Engineer: What is the target, and where does the binder sit on it?

Analyst: It is a NUDIX domain-containing protein from Cupriavidus. The binder, a helical miniprotein of 67 residues, lies across several strands and the helix near the target's C terminus. All structures and outcomes here are computed rather than measured, with each effect drawn from a comparison of predicted interfaces.

Engineer: The target sequence is: MKTKVRATVVCTRGGRILLVTKDDSRWALPGGRPGKAEVLASAAARVLYEETTLIAKGREFLFQVIVATTVHHVFVANISKTDAAMPGKEIQRCQWFAPSELDEIVVSPTTRHIIEGFCIVRNR

The starting binder is: MVRELFNKFSNLSLELSQLDPDAFIKIRLEAQDPIFGSMKAGDDKKSIKLLRKFIKKLEKAIKKARQ

Computed backbone of the complex, before any changes:
């Protein structure tokens, strides 16, 4: 069985989580595959910058989640409180959502699983 | 206690995923739903029991992978 690897990034601000959308059809956490020989933590920072222009001042590995054949490595990124998220490469919009708002928008199933796990872990 | 065990489980899982991806996938698919389910329910006693069980499985698989 072959599995794919992704770095996926959770940014929080005021109890909200940053999501991106490529075409307004559905929202997802920032994320992408590592490059050849790229450390996952580096991939997390790079993808966050490419998709949102946010600079991760630090990032912390939180947990893994397997969805279908992909292993998501979930990182929490530390960003400046005053930096604005701006749509980057191939991203149409960035927006901050409260977890309670996720039922009112179209969110990728993978992102929903990861956010649920993040909230469970943070509440413990 | 649950958070500390979850952190240990997560770090061992990351280590195994680098050493023996096939063993990692097998253990993680078995562990993922029960652990998150018990934590979501706030069942600390069940969560501790499950986490300790799967930490032992991860440690054993890591030891075998290093031989």
């Amino acid at each position: 069985m072959k599995t794919k690897v992704r770095a996926t990034v959770v940014c929080t601000r005021g109890g909200r989580i940053l999501l991106v959308t490529k075409d307004d059809s559905r929202w997802a956490l920032p994320g992408g595959r590592p490059g050849k020989a790229e450390v996952l933590a580096s991939a997390a920072a790079r993808v966050l910058y490419e998709e949102t222009t946010l600079i991760a001042k630090g990032r912390e590995f939180l947990f893994q989640v397997i969805v279908a054949t992909t292993v998501h490595h979930v990182f929490v990124a530390n960003i400046s409180k005053t930096d604005a998220a701006m749509p980057g490469k191939e991203i149409q919009r960035c927006q901050w959502f409260a977890p309670s708002e996720l039922d009112e928008i179209v969110v990728s199933p993978t992102t929903r699983h990861i956010i649920e796990g993040f909230c469970i872990v943070r509440n413990r | 206690m649950v958070r500390e065990l979850f952190n240990k489980f997560s770090n061992l899982s990351l280590e195994l995923s680098q050493l023996d991806p096939d063993a990692f996938i097998k253990i993680r698919l078995e562990a993922q739903d029960p652990i998150f389910g018990s934590m979501k329910a706030g069942d600390d006693k069940k969560s501790i029991k499950l986490l300790r069980k799967f930490i032992k499985k991860l440690e054993k698989a890591i030891k075998k992978a290093r031989q």

How do they meet?

Analyst: The binder's first helix covers target Phe61, Phe63 and Val121 and hydrogen bonds to Gln64. Its second helix runs from target Ile66 and Val71 on the strands to Glu116 and Ile120 on the helix. Binder Arg3 and Asp44 both reach the target's terminal Arg124. Each round is compared with the baseline, the best design up to that point.

Engineer: What does Ser10Ala/Lys40Arg do?

Analyst: Predicted affinity is higher, and both edits enter the baseline. In the first helix, Ala10 rests against target Phe63 as serine did. In the second, Arg40 still touches target Ile120 but lacks lysine's salt bridge to Glu116. Binder Arg28 gains a hydrogen bond to target Gln64 while Ser13 loses its own, and the binder's Met39 backbone bonds to target Arg124. Removing a hydroxyl beside an aromatic ring may help, but neither edit can be credited alone.

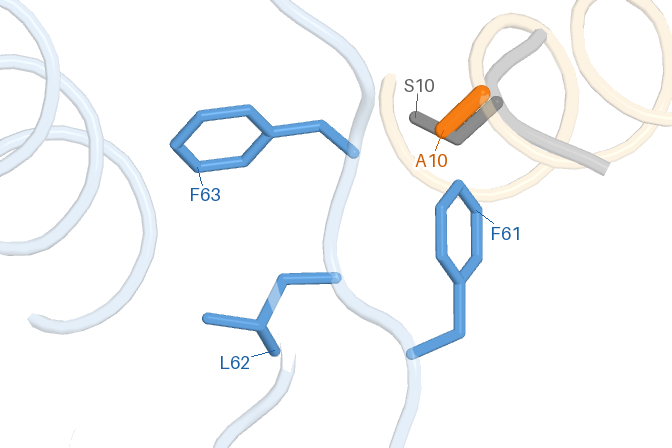
Ser10Ala, with the old side chain in gray, the new one in orange, and target Phe61, Leu62 and Phe63 in blue. Dashes in these pictures mark polar contacts in a single prediction; some don't hold up in repeat predictions, and the text doesn't count them.

Engineer: How about Phe6Gln/Gln32Tyr?

Analyst: Predicted affinity is much lower, so the baseline stays. Binder Phe6 had covered target Phe63 and Val121, while Gln32, in the second helix, touched target Val65 and hydrogen bonded to the Ile66 backbone. The variant cannot be placed reliably, so its contacts are unknown. Either putting an amide on a hydrophobic patch or replacing a backbone partner with a bulky ring could be responsible.

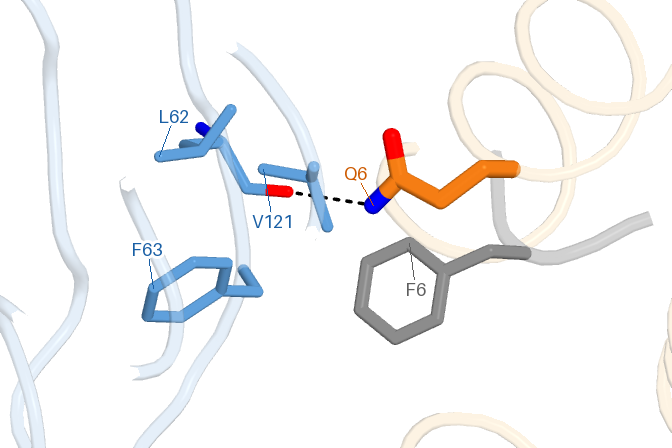
Phe6Gln beside target Leu62, Phe63 and Val121.

Engineer: And Ile25Val/Lys26Pro, in the second helix?

Analyst: This pair gives higher predicted affinity and is carried forward. Ile25 touched target Thr3, and the smaller Val25 touches Met1 instead. Position 26 has no lasting target contact as either lysine or proline, and binder Arg28 loses its packing and its recently gained hydrogen bond with target Gln64. The contacts don't explain the gain. Proline might stiffen the early part of the helix, but that is conjecture.

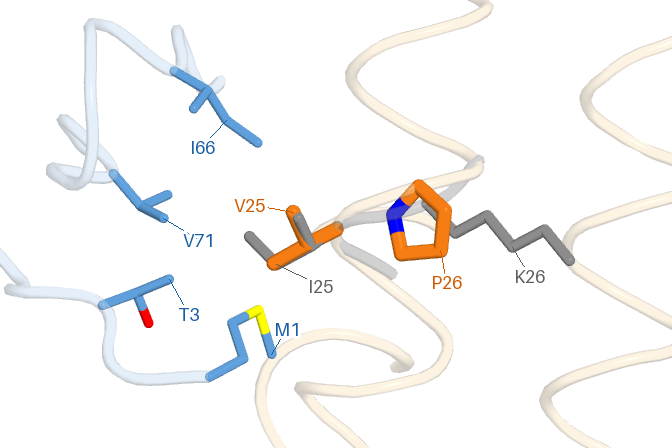
Ile25Val/Lys26Pro with target Met1, Thr3, Ile66 and Val71.

Engineer: What happens with Arg3Leu?

Analyst: It leaves predicted affinity much lower and is dropped. Near the start of the first helix, Arg3 lay against target Arg124 and hydrogen bonded to its backbone. Leucine touches target Val121 instead, and its side chain cannot donate a hydrogen bond. This suggests that the target's exposed end suits a long polar side chain better than a shorter hydrophobic one.

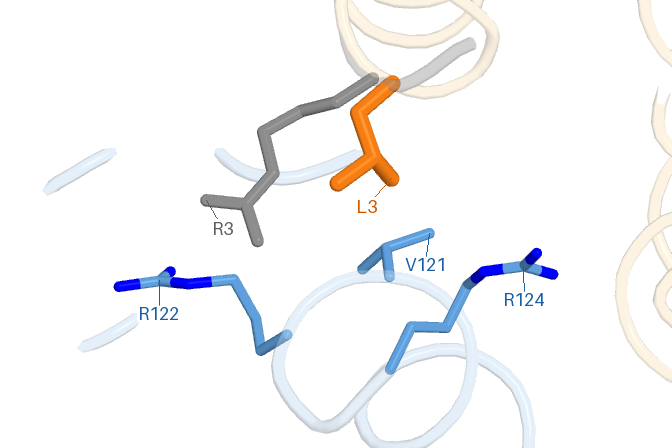
Arg3Leu near target Val121, Arg122 and Arg124.

Engineer: Arg40Lys restores the starting residue. How does it compare?

Analyst: Predicted affinity is about the same, so Arg40 stays. Both side chains lie against target Ile120, presumably through their aliphatic stems, and the salt bridge to target Glu116 does not return. That hints that Ser10Ala mattered more in the first round, although the baseline has changed since.

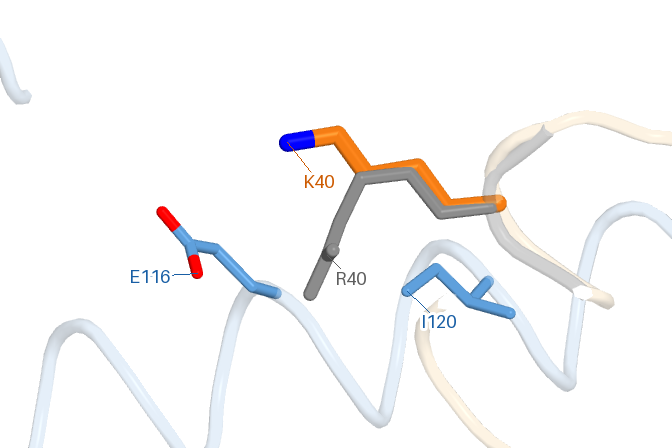
Arg40Lys with target Glu116 and Ile120.

Engineer: What comes of Leu14Ile/Gln18Met?

Analyst: Much lower predicted affinity, and neither edit is kept. Leu14, in the first helix, touched target Phe61, and isoleucine touches both Phe61 and Gln64. Position 18 makes no consistent contact before or after. Isoleucine branches close to the backbone and generally suits helices less well than leucine, but the contacts don't account for the loss, and Met18 may share in it.

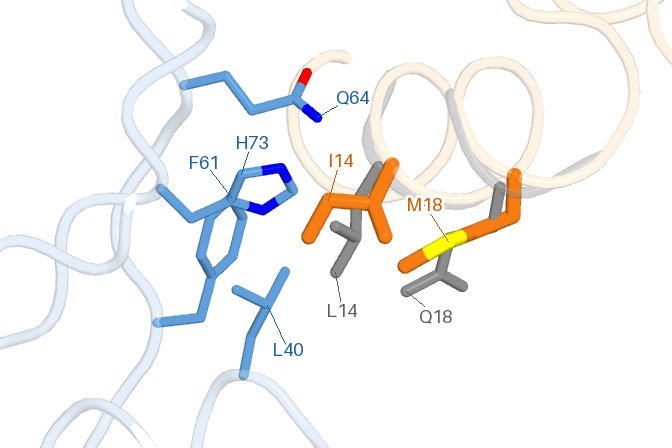
Leu14Ile/Gln18Met beside target Leu40, Phe61, Gln64 and His73.

Engineer: How does Phe24Val/Gln32Leu fare?

Analyst: Predicted affinity falls much lower, and the baseline stands. In the second helix, the Phe24 ring had spanned target Gln64, Ile66 and Val71, with binder Gln32 bonding to the target's Ile66 backbone. No trustworthy arrangement emerges for the variant. Valine is probably too small to replace the ring, and leucine's side chain cannot hydrogen bond, but the two effects can't be separated.

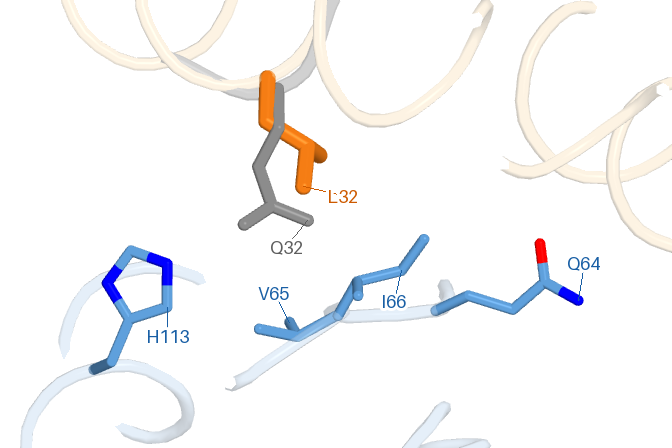
Gln32Leu, overlaid on the earlier design's pose, with target Gln64, Val65, Ile66 and His113.

Engineer: What about Arg3Asp/Arg40Tyr?

Analyst: Predicted affinity is lower, so both are set aside. Asp3 forms a salt bridge with target Arg124, replacing arginine's packing and backbone hydrogen bond there. Tyr40 touches target Ile120 as Arg40 did. Pairing opposite charges may not repay what Arg3 supplied, or tyrosine may carry a cost of its own.

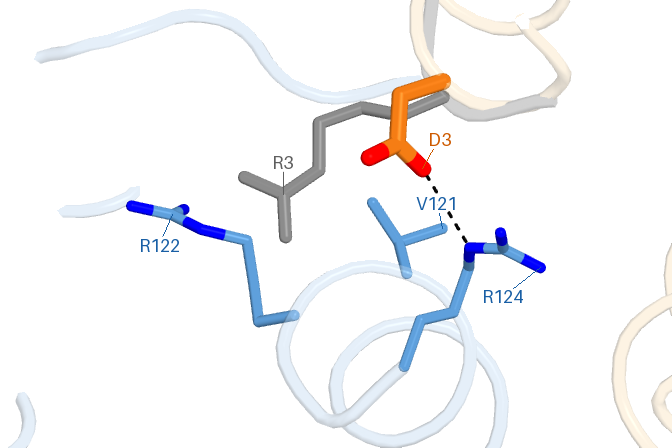
Arg3Asp near target Val121, Arg122 and Arg124.

Engineer: And the round with Leu14Gln/Gly42Arg?

Analyst: Predicted affinity is essentially unchanged, and the baseline remains. Gln14 keeps leucine's contact with target Phe61 and also touches and hydrogen bonds to His73, while binder Ser13 regains its bond to target Gln64. In a binder loop, Gly42 only grazed target Arg124, and arginine now brings a like charge near it. Gain and repulsion might cancel, or both might be minor.

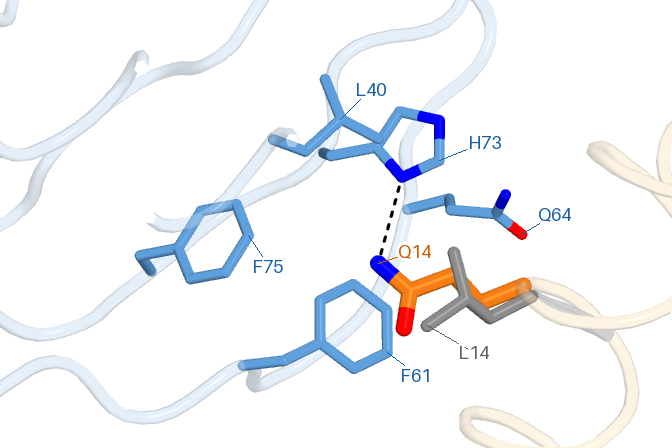
Leu14Gln among target Leu40, Phe61, Gln64, His73 and Phe75.

Engineer: What does Phe24Asn do?

Analyst: It gives lower predicted affinity and isn't adopted. Asparagine hydrogen bonds to target Gln64 but gives up the ring's packing across Gln64, Ile66 and Val71. Binder Ser13 and Arg28 gain contacts with target Gln64, and binder Val25 with target Ile66, while binder Gln32 leaves target Val65. These adjustments apparently cannot replace a broad nonpolar surface over the strands.

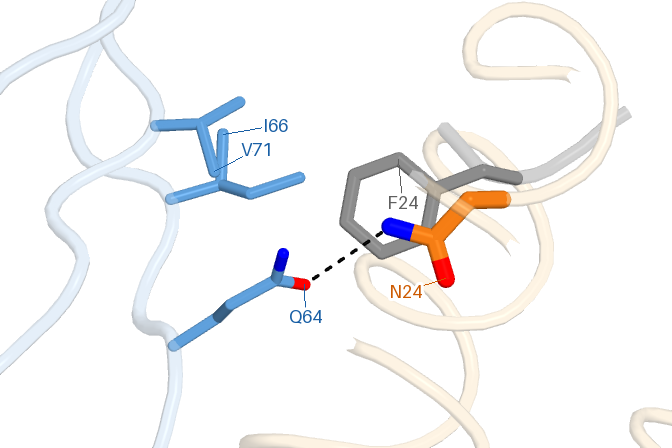
Phe24Asn with target Gln64, Ile66 and Val71.

Engineer: How does Leu14Phe compare?

Analyst: There is little change in predicted affinity, so Leu14 stays. The ring keeps the contact with target Phe61 and extends to target Leu40 and His73, and binder Ser13 again bonds to target Gln64. Covering more of this part of the target evidently need not improve the prediction.

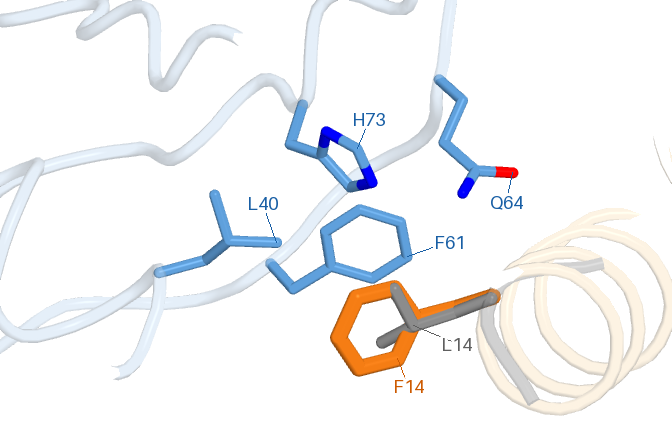
Leu14Phe beside target Leu40, Phe61, Gln64 and His73.

Engineer: What is the result of Asp22Trp/Asp44Ser?

Analyst: Predicted affinity is much lower, and the pair is discarded. Asp22, early in the second helix, only brushed target Met1, whereas tryptophan settles against it. In the third helix, Ser44 loses aspartate's salt bridge to target Arg124 and holds no stable contact. Losing that charge pair is a plausible cause, though this round doesn't isolate it.

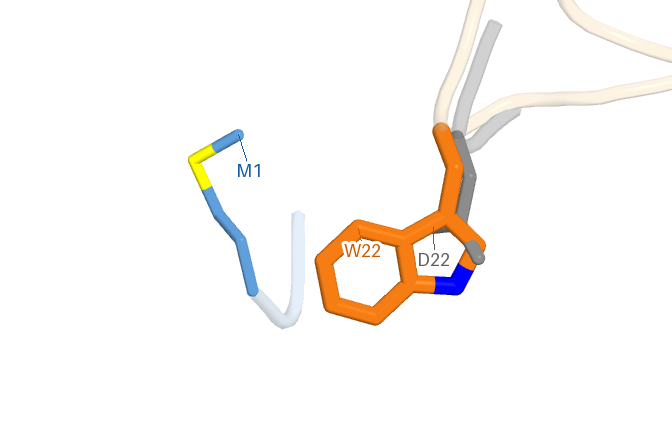
Asp22Trp beside target Met1.

Engineer: And Phe24Leu/Leu29Lys?

Analyst: The baseline holds, because predicted affinity is much lower. Binder Phe24 and Leu29 both lay against target Ile66, with the ring also covering Gln64 and Val71. The variant's position on the target is too uncertain to read contacts from. Shrinking one side chain and charging the other probably spoils the hydrophobic cover over Ile66, in unknown proportions.

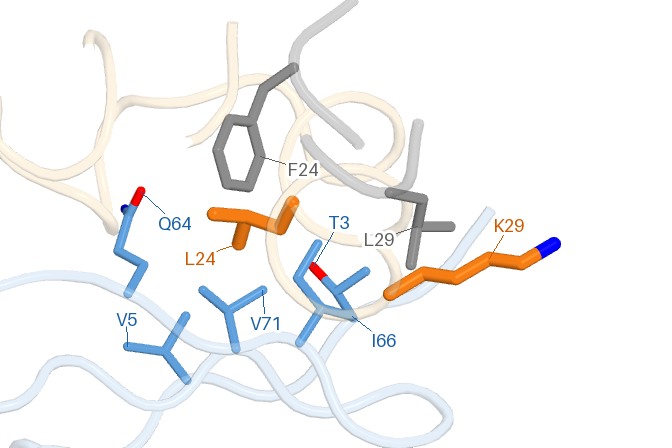
Phe24Leu/Leu29Lys, overlaid on the earlier design's pose, with target Thr3, Val5, Gln64, Ile66 and Val71.

Engineer: What about Arg3Lys/Asp22Ser?

Analyst: Predicted affinity stays about level, and neither edit is taken up. Lys3 still lies along target Arg124, though without the backbone hydrogen bond, and Ser22 loses the faint contact with target Met1. That refines the reading of position 3: a long, positively charged side chain may matter more than that particular bond.

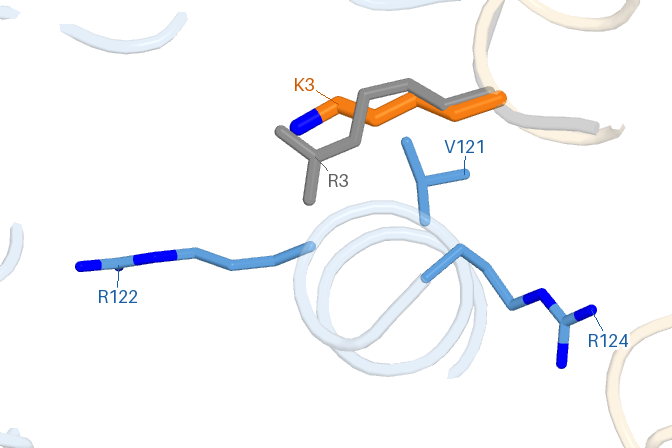
Arg3Lys near target Val121, Arg122 and Arg124.

Engineer: How does Leu14Trp/Ser17Tyr turn out?

Analyst: With much lower predicted affinity, so it goes no further. Trp14 keeps target Phe61 and adds His73. One helical turn along, Tyr17 also leans on target His73 and loses serine's hydrogen bond to target Gln64. The missing bond or crowding between two large rings could explain it. Phenylalanine was tolerated at 14, so an aromatic ring there is not in itself the likely problem.

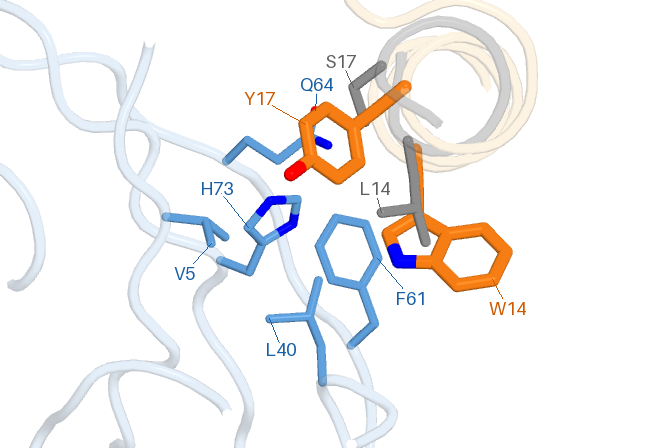
Leu14Trp/Ser17Tyr with target Val5, Leu40, Phe61, Gln64 and His73.

Engineer: What happens with Arg3Leu/Phe24Tyr?

Analyst: Predicted affinity comes out much lower, leaving the baseline in place. Leu3 touches target Val121 and Arg124 but lacks arginine's backbone bond. Tyr24 preserves the ring's packing and adds a hydrogen bond to target Gln64, and binder Arg40 gains a salt bridge to target Glu116. Arg3Leu alone already caused a large loss, so this says little about tyrosine at 24.

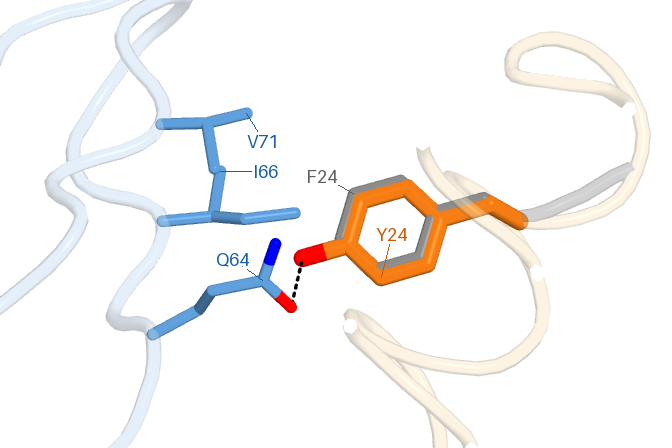
Phe24Tyr with target Gln64, Ile66 and Val71.

Engineer: And Phe6Tyr?

Analyst: Predicted affinity is much lower, and Phe6 stays. Tyrosine still sits against target Phe63 and Val121, but binder Ala10 loses touch with Phe63. A new salt bridge from binder Arg40 to target Glu116 doesn't make up the difference. The added hydroxyl probably fits poorly in this hydrophobic spot between strand and helix, and may nudge the binder's first helix away.

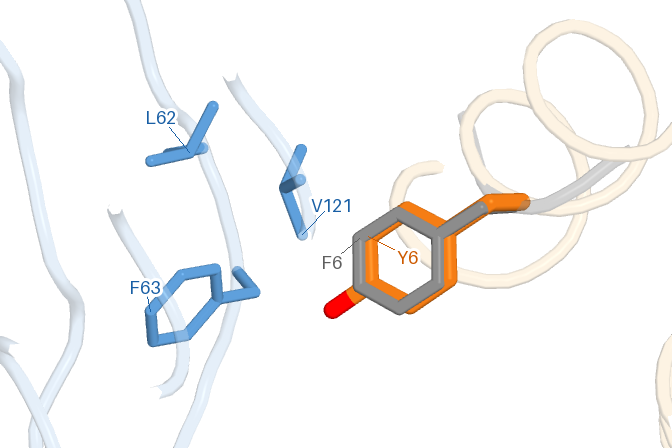
Phe6Tyr beside target Leu62, Phe63 and Val121.

Engineer: What does Asp22Tyr do?

Analyst: Predicted affinity hardly moves, so Asp22 remains. Tyrosine skims target Met1 just as aspartate did. This peripheral position seems to accept quite different side chains, which strengthens the suspicion that Asp44Ser drove the loss when paired with Asp22Trp.

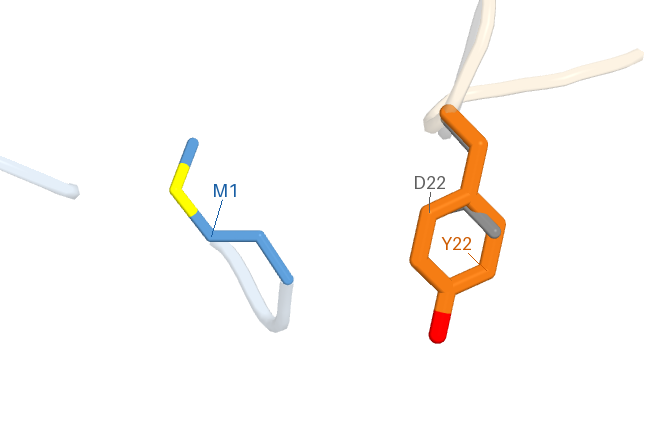
Asp22Tyr beside target Met1.

Engineer: How about Arg28His?

Analyst: Predicted affinity is higher, and the edit joins the baseline. In the second helix, His28 keeps arginine's hydrogen bond to the target's Gln64 backbone and its contact with Ile66, and also rests against Gln64. Binder Ser13 regains its bond to target Gln64, binder Gln32 shifts its packing from target Val65 to Ile66, and binder Phe36 reaches target Val121. A compact ring that still satisfies the strand's backbone may let the helix seat more snugly.

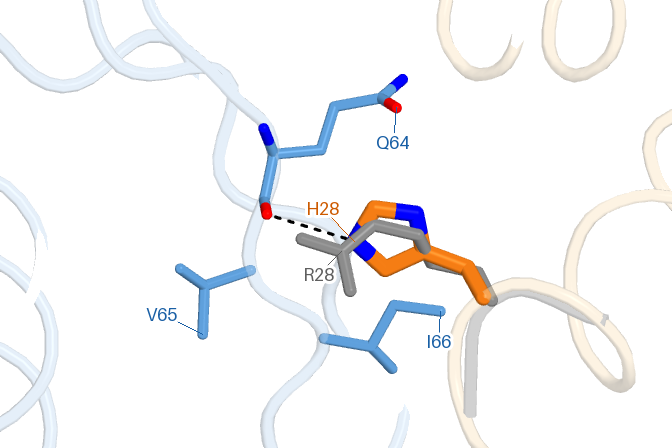
Arg28His with target Gln64, Val65 and Ile66.

Engineer: Which design is best overall?

Analyst: The one carrying Ser10Ala/Ile25Val/Lys26Pro/Arg28His/Lys40Arg. Its predicted affinity is much higher than the starting binder's, and its interface is modelled with confidence. Its sequence is: MVRELFNKFANLSLELSQLDPDAFVPIHLEAQDPIFGSMRAGDDKKSIKLLRKFIKKLEKAIKKARQ

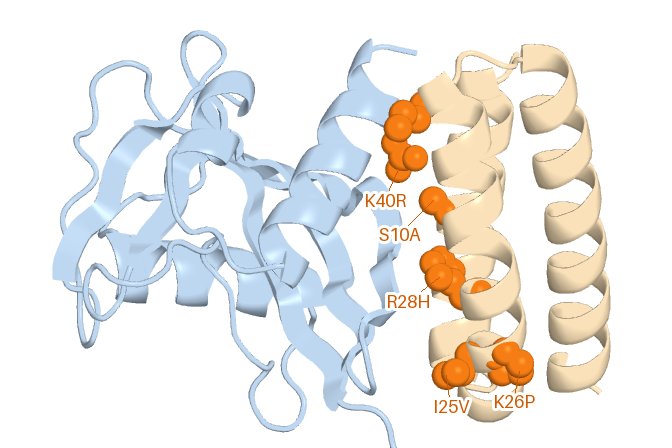
The whole final complex, with the target in pale blue, the binder in pale orange and side chains that differ from the start as orange spheres.

Engineer: So what does this target want from a binder?

Analyst: The predictions favor hydrophobic cover on two patches: binder Phe6, with Ala10 and Phe36, over target Phe63 and Val121, and binder Phe24, with Leu29, around target Ile66 and Val71. Single edits support phenylalanine at 6 and 24, while the roles of their neighbours rest on contacts or paired edits.

Along the strand, they favor hydrogen bonding side chains: His28 and Gln32 to the target backbone, and Ser13 and Ser17 to target Gln64. Of those, only histidine's benefit is isolated. Around target Arg124, they favor arginine or lysine at binder position 3 and probably an acid at 44. Arginine and lysine serve about equally at 40, against target Ile120.

Binder position 22 looks permissive, and 14 accepts leucine, phenylalanine or apparently glutamine. The predictions argue against tyrosine at 6, leucine at 3, a small polar residue at 24 and large rings at 14 and 17 together. They also give no reason to trade established packing for an extra hydrogen bond or salt bridge.